The starting design was a 64-residue minibinder with four helical segments, and it had no clearly defined way of sitting on its target, a DNA-binding MarR family transcriptional regulator from Actinomycetes.

Target sequence: MTTRWLDQDERAVWMRLQVIGEWLPNAVEAQLRRDAGLTRYEYYVLVILSESPDRSRLMSDLAAATNGSLSRLSHAAAKLEANGFITRDFAPGQRRSTMATLTEEGWRKLVDAAPGHVENVRQLLFDRLTPEQTKALLDALDPLFGPGWQVRVGLPPNC

Starting binder: MVSKELLEIIKETFKEYTGSKRYGDDAAYIVARFSKDDEDGIKLFKEIVKNYKENGSMFSPIFL

In silico complex, binder last:
């Protein structure tokens, strides 16, 4: 038997991470739905488009960048387009490819949602930690991610 | 309130740096919206420039 069972501290950390992994995303979405009328996935779609060249991406690329299926993205895109936050058009030079583009209204919606989102993040996490605990948490989390992980999940390199 | 003079400087500076009129306009809009005065606006603009230089993105901190 070669199983390296977790010790008491390792189990305590692991249990907390699993609970946070469910609770935190749900709490983030609850505030976005209440105050901005957006799901967390819809918000993330808008963010990725805002960072894209010409605020546009092929739908297939956008699905990959947002870690969603094309079906999930298509459903979110329909709602976002109905609200005037994106447009979708056939991509030039690509057979049966659709390009999603962030509108000015969509960009302003994203920017307007930011203060409430940031305040919620502070209340959920950083108001409960000292600056020393925040730094210690960062130091503990960093080894869990390989170099360049930010780019692989659609985030800026220095996040 | 950020002065119109600073916003125009930000707009033109970032447009020239990035080659994008839209990025210039966006940077000025963001600074105007989130900054209480010119000193605050300069600090935010410096963060926008640093983030763009390092990451190719304007506003990753807001995204999270």
């Amino acid at each position: 038997m070669t199983t390296r069972w977790l010790d008491q501290d390792e189990r305590a950390v692991w249990m907390r991470l699993q609970v946070i992994g469910e609770w935190l995303p749900n709490a983030v979405e609850a505030q976005l739905r209440r105050d901005a009328g957006l799901t967390r996935y819809e918000y993330y779609v808008l963010v990725i488009l805002s960072e894209s060249p010409d605020r546009s991406r092929l739908m297939s690329d956008l699905a990959a960048a947002t870690n969603g299926s094309l079906s999930r993205l298509s459903h979110a895109a329909a709602k976002l387009e109905a609200n005037g936050f994106i447009t979708r058009d056939f991509a030039p030079g690509q057979r049966r490819s659709t390009m999603a583009t962030l509108t000015e209204e969509g960009w302003r919606k994203l920017v307007d949602a930011a203060p409430g989102h940031v305040e919620n993040v502070r209340q959920l996490l950083f108001d409960r930690l000292t600056p020393e605990q925040t730094k210690a948490l960062l130091d503990a989390l960093d080894p869990l991610f390989g170099p360049g992980w930010q780019v692989r999940v659609g985030l800026p390199p220095n996040c | 309130m950020v002065s119109k003079e600073l916003l125009e400087i930000i707009k033109e500076t970032f447009k020239e740096y990035t080659g994008s009129k839209r990025y210039g306009d966006d940077a000025a809009y963001i600074v105007a919206r989130f900054s209480k005065d010119d000193e605050d606006g300069i600090k935010l603009f410096k963060e926008i420039v640093k983030n763009y230089k390092e990451n190719g993105s304007m506003f990753s901190p807001i995204f999270l």

Every structure and binding outcome here was computed from a modelled interface, not measured. Each mutant was built on and compared with the incumbent, the best design so far.

The model suggested that F59Y with S60H had little effect on recognition of the target. Both mutations added polar ring chemistry to the binder's fourth helix, but neither design docked reliably enough to assign contacts. The starting design remained the incumbent.

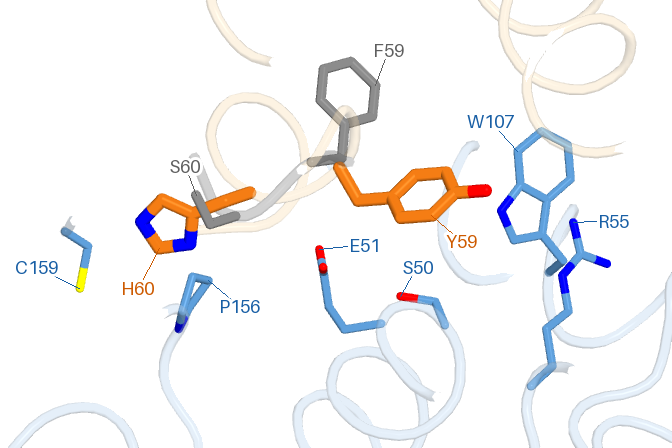
F59Y and S60H beside target Ser50, Glu51, Arg55, Trp107, Pro156 and Cys159, with old side chains gray, new ones orange and target residues blue. Here and below, any dashes link polar atoms that lie close in one sampled model; the discussion ignores those that don't recur across predictions.

Here N55Q with S57T kept predicted binding steady. In the mutant, Gln55 in the binder's third helix lay against target Pro156 and Asn158 and hydrogen-bonded to the latter's backbone, while Thr57 in the following loop touched target Glu51. These identifiable contacts brought no clear advantage, and the pair was dropped.

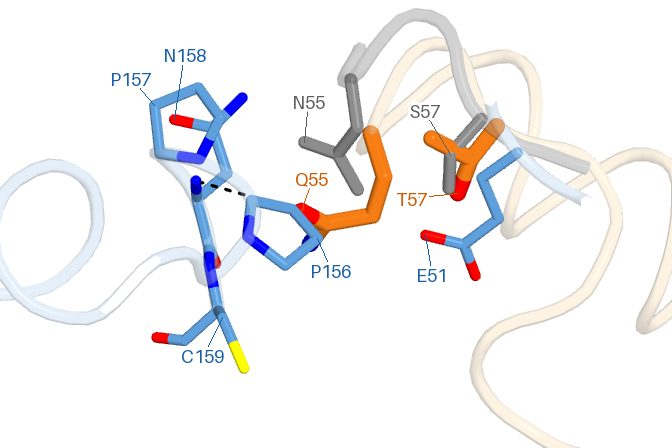
N55Q and S57T with target Glu51, Pro156, Pro157, Asn158 and Cys159.

In the modelled complex, the R33E and F34Q mutant bound about as favorably as the incumbent. It reversed a charge and replaced an aromatic ring with an amide in the binder's second helix. Its placement stayed uncertain, and neither mutation was kept.

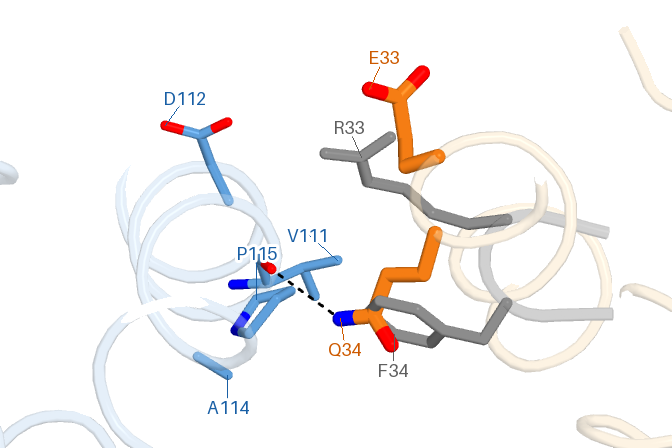
R33E and F34Q with target Val111, Asp112, Ala114 and Pro115.

For the R22A and R33E mutant, predicted affinity fell relative to the incumbent. The second helix lost two arginines and gained an acid. That larger shift in charge may have been unfavorable, but there were no reliable contacts to check this against.

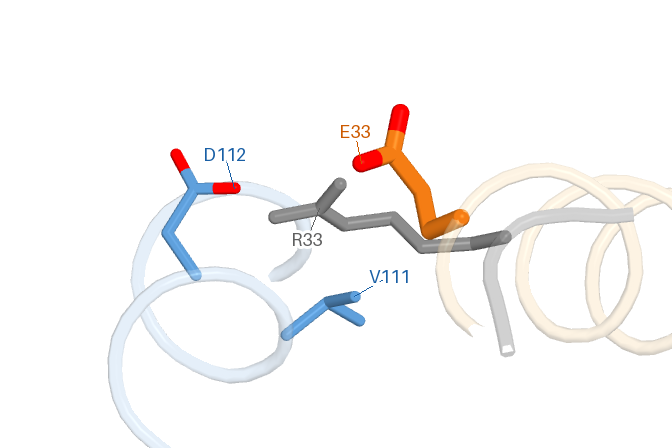
R33E beside target Val111 and Asp112.

Y29T with F63Y seemed, in the prediction, to hurt binding. The first mutation replaced a ring in the second helix with a small, branched side chain less suited to helices; the second added a hydroxyl to a ring in the fourth. Without a settled pose, the cause stayed open.

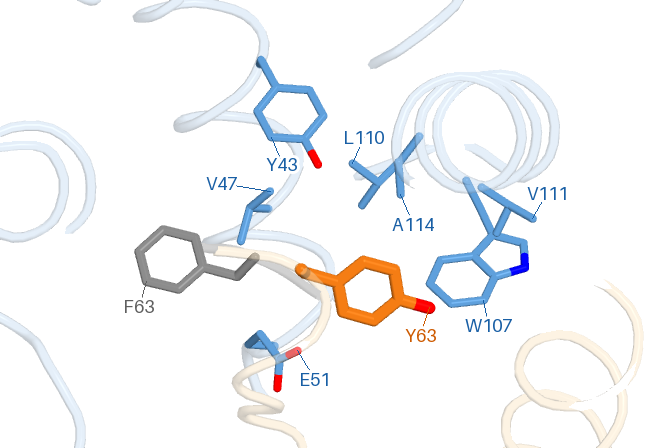
F63Y among target Tyr43, Val47, Glu51, Trp107, Leu110, Val111 and Ala114.

The computed verdict on D26T with K43R was reduced binding. The second helix lost a negative charge, while the third exchanged one positive side chain for another. Docking was again too uncertain to explain the loss.

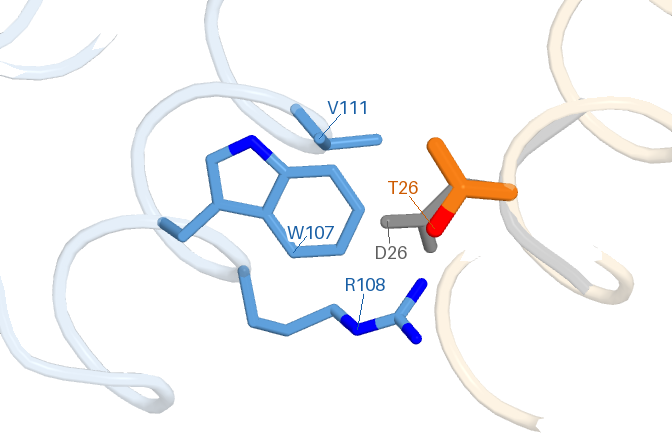
D26T near target Trp107, Arg108 and Val111, with the old binder laid onto the new pose.

The model suggested that I30V with F59L left recognition essentially unchanged. Both mutations made hydrophobic side chains smaller. Binder Val30, in the second helix, rested on target Trp107 and Val111, and binder Leu59 also reached that tryptophan. Although the chemistry was compatible, the mutant did not displace the starting design.

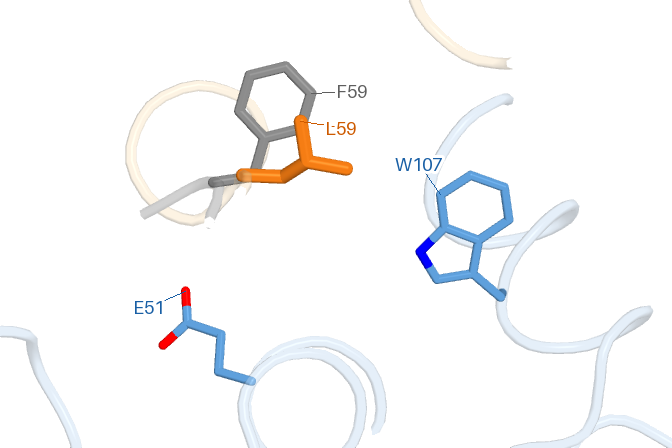
F59L beside target Glu51 and Trp107.

Here F34Y with I62T lowered predicted binding. Each mutation put a hydroxyl on a formerly nonpolar position, in the second and fourth helices respectively. Threonine might have weakened its helix, but no dependable contacts were available to explain the result.

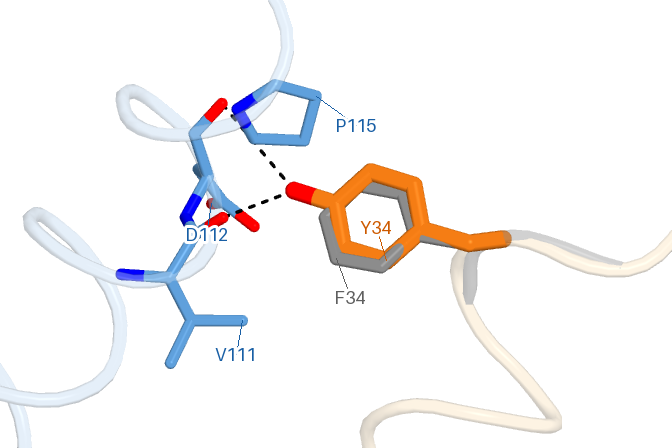
F34Y near target Val111, Asp112 and Pro115, with the old binder laid onto the new pose.

In the modelled complex, the R33L and F34Y mutant bound about as well as the incumbent. This time the new tyrosine came with a hydrophobic neighbor in place of a charged one. The binder's position remained unresolved, and the starting design stayed.

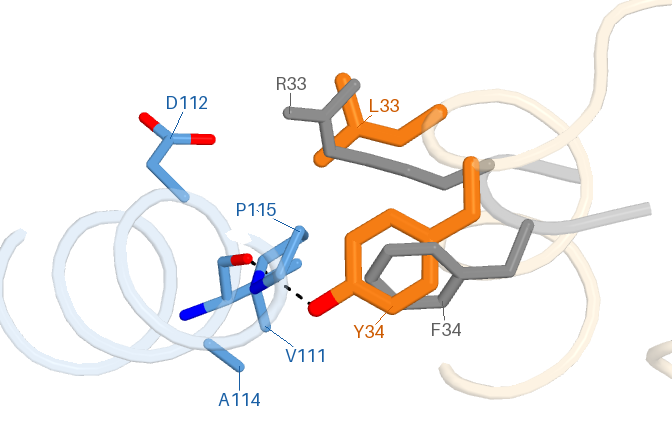
R33L and F34Y with target Val111, Asp112, Ala114 and Pro115.

For the E54K and I62M mutant, expected affinity stayed level. Binder Lys54, in the third helix, hydrogen-bonded to target Asn158 through its own backbone, a bond that did not call for lysine in particular. Binder Met62 only grazed target Val118. Neither was carried forward.

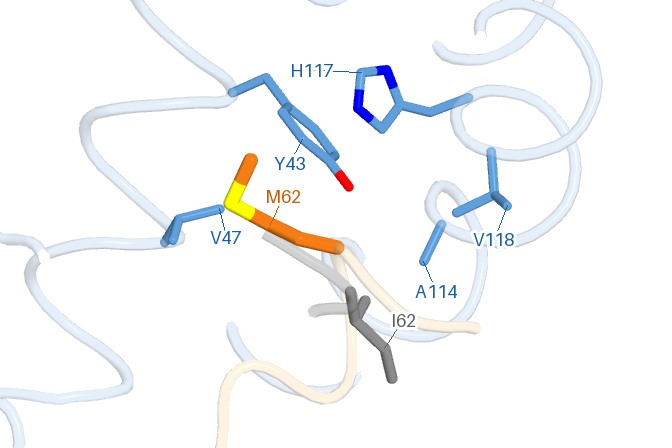
I62M with target Tyr43, Val47, Ala114, His117 and Val118.

F34Y with F59Y appeared to help predicted binding, and this mutant became the incumbent. The binder now had a defined pose. Its Tyr34 packed against target Val111 and Pro115 and hydrogen-bonded to the valine's backbone. Its Tyr59 lay against target Ser50, Glu51 and Trp107, with a hydrogen bond from its own backbone to the glutamate.

Tyrosine can cover a nonpolar surface while offering a hydroxyl to a polar neighbor, which plausibly suited both sites. Yet each mutation had already appeared with other partners without benefit, so the gain could be assigned only to the pair.

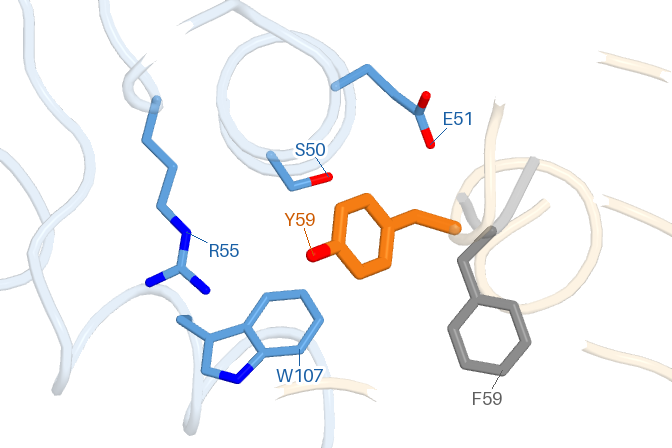
F59Y beside target Ser50, Glu51, Arg55 and Trp107.

The computed verdict on Y29L with R33Q was greatly reduced binding. In the incumbent, binder Tyr29 rested on target Arg108 and Val111, while binder Arg33 touched the same valine and formed a salt bridge with target Asp112. The mutant no longer docked in a defined way, suggesting that the ring, the charge or both had helped anchor the second helix.

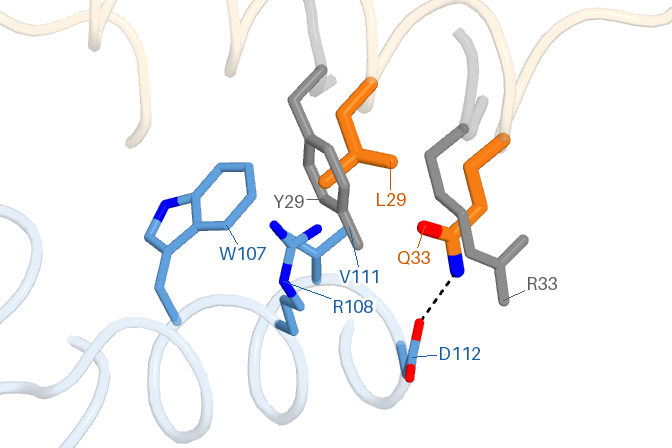
Y29L and R33Q with target Trp107, Arg108, Val111 and Asp112.

The model suggested that T13K with P61F enhanced recognition, and both were kept. Neither binder position, in the first and fourth helices respectively, made a lasting target contact before or after, so contacts did not explain the gain. Proline restricts the backbone and lacks an amide hydrogen, and replacing it may have let the fourth helix form better.

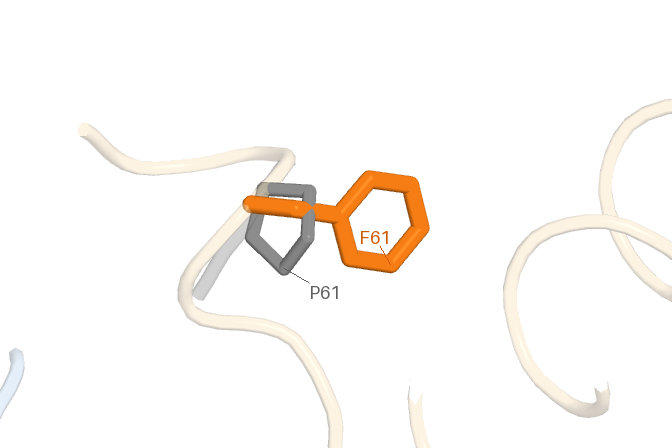
P61F, with no target residue close enough to be drawn.

Here G24A with M58F raised predicted binding, giving a new incumbent. Binder position 24, in the second helix, had no consistent target contact, and loop position 58 only brushed target Glu51 as either residue. Elsewhere, binder Ser60 gained a hydrogen bond to that glutamate and binder Phe63 gained packing against target Ser50, while the backbone of binder Leu64 lost its bond to target His117. The benefit may have been indirect, since alanine favors helices more than glycine does.

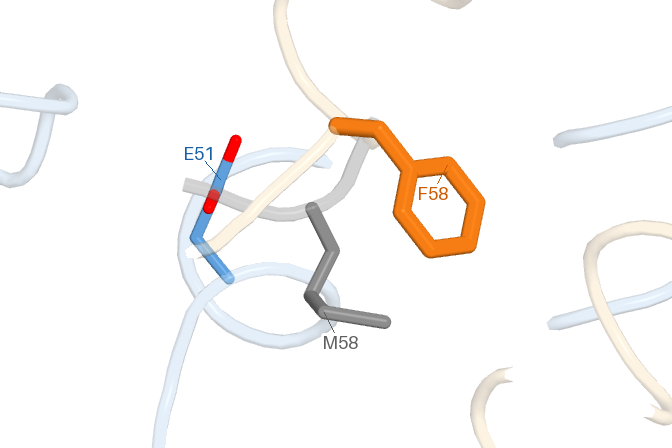
M58F beside target Glu51.

In the modelled complex, the K43E and Y59F mutant bound far less favorably than the incumbent. Without the hydroxyl, binder residue 59 still met target Trp107 and made a backbone hydrogen bond to target Glu51, but no longer packed against that glutamate or target Ser50. Binder Phe63 also lost the serine, although binder Leu64 regained its bond to target His117. Tyrosine may have fitted this polar edge better, but the charge reversal at binder position 43 could have mattered even without direct contact.

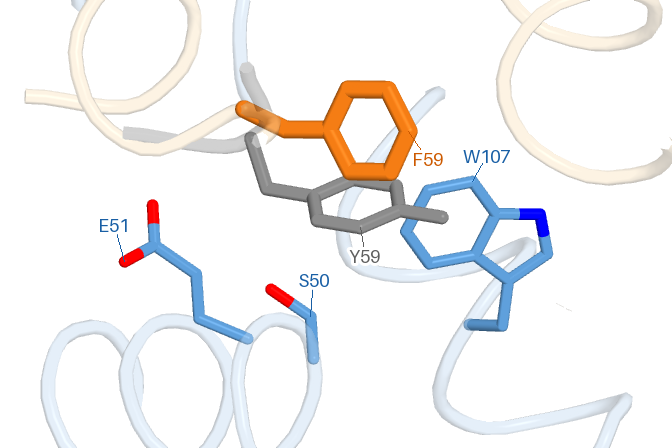
Y59F with target Ser50, Glu51 and Trp107.

For the R33H and F63Y mutant, predicted affinity fell sharply. Binder His33 still touched target Val111, but offered target Asp112 a hydrogen bond in place of a salt bridge. Binder Phe63 had nestled among target Val47, Ser50, Trp107, Leu110, Val111 and Ala114; tyrosine kept only the packing on Val47 and Leu110, along with its backbone bond to target Tyr43. Binder Asn55 also lost target Asn158, and binder Tyr59 lost target Ser50. A hydroxyl probably suited this largely nonpolar pocket poorly, consistent with the earlier F63Y mutant, though the mutation was never tested alone.

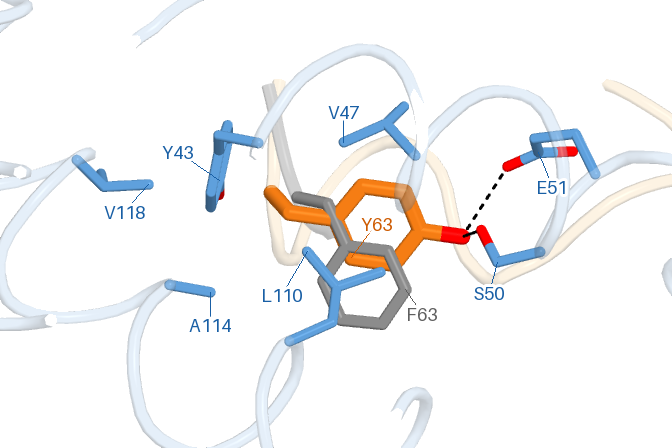
F63Y among target Tyr43, Val47, Ser50, Glu51, Leu110, Ala114 and Val118.

R22M with L64F seemed to hurt predicted binding badly. Binder Met22 kept the packing against target Arg55 while removing a close pairing of like charges. At the binder's tail, Phe64 retained target Tyr44 and Val47 and added Leu155. Both changes looked helpful locally, and binder Ile30 and Ser57 gained contacts with target Val111 and Pro156, respectively. However, binder Asn55 lost its packing on target Pro156 and Asn158 and its hydrogen bond to the latter's backbone. The larger ring may have disturbed the fit along that target loop.

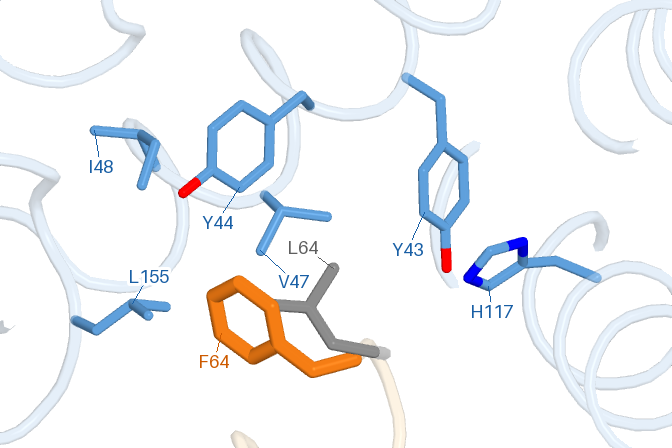
L64F with target Tyr43, Tyr44, Val47, Ile48, His117 and Leu155.

The computed verdict on Y29F with S57K was much weaker binding. Binder Phe29 kept target Arg108 and Val111 and added Trp107. Binder Ser57 had hydrogen-bonded to target Glu51, whereas lysine scarcely touched it despite the opposite charge. Binder Glu54 and Asn55 lost their contacts with target Asn158, and binder Asp26 came near the like-charged target Glu104; a restored bond from binder Leu64 to target His117 did not compensate. The short serine probably fitted better, though the missing tyrosine hydroxyl could also have contributed.

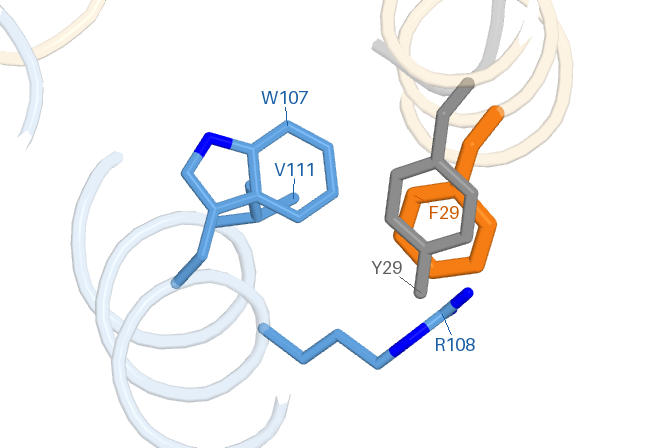
Y29F beside target Trp107, Arg108 and Val111.

The model suggested that Y23K with A32S enhanced recognition, and the pair was kept. Neither second-helix position held a steady contact with the target in either design. Binder Asn55 lost its hydrogen bond to the backbone of target Asn158, and binder Phe63 lost target Ser50, so the contacts did not account for the gain. Those two interactions were evidently dispensable in this mutant.

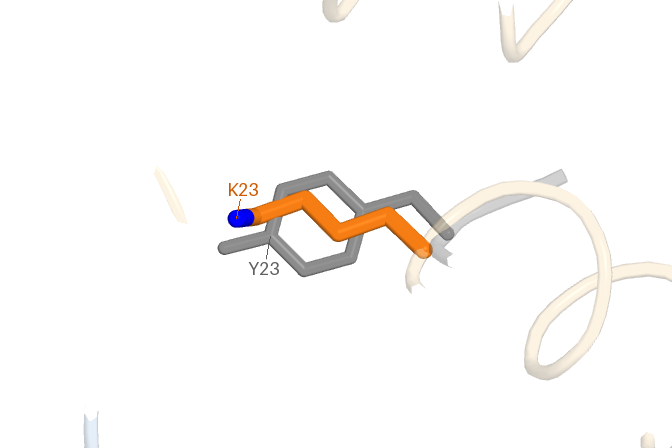
Y23K, with no target residue near enough to be drawn.

That mutant was the best design overall. It carried T13K, Y23K, G24A, A32S, F34Y, M58F, F59Y and P61F, had a confidently modelled interface, and was predicted to bind far better than the start.

Final binder: MVSKELLEIIKEKFKEYTGSKRKADDAAYIVSRYSKDDEDGIKLFKEIVKNYKENGSFYSFIFL

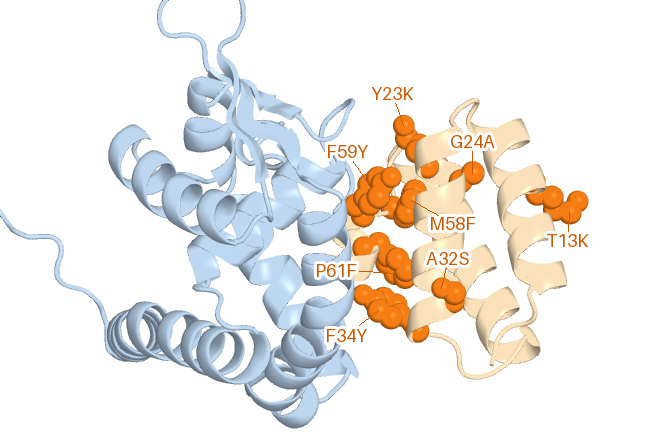
The whole final complex, with the target pale blue, the binder pale orange and side chains that differ from the start as orange spheres.

Against this target, the predictions favored covering the helical surface around target Trp107 and Val111 with rings and nonpolar side chains, bordered by polar partners. On the binder's second helix, that meant Tyr29 and Ile30 for packing, Tyr34 for packing and a hydrogen bond to the target backbone, and Asp26 and Arg33 for salt bridges to target Arg55 and Asp112, respectively. Toward the binder's end, it meant Phe63 in the nonpolar pocket, Tyr59 at the polar edge, Leu64 against target Tyr44 and Val47, and small hydrogen-bonding side chains at binder positions 57 and 60 facing target Glu51. Binder Glu54 and Asn55 held the target's terminal loop.

The predictions disfavored mutants that added a hydroxyl at binder position 63, removed one at 59, put lysine at 57, enlarged 64, replaced Arg22 or Tyr29, or gave up the established Arg33 salt bridge. Because all mutations came in pairs, each warning remained an inference. Once the binder had a defined pose, the predictions favored leaving its main contact residues intact and changing positions with little or no direct contact.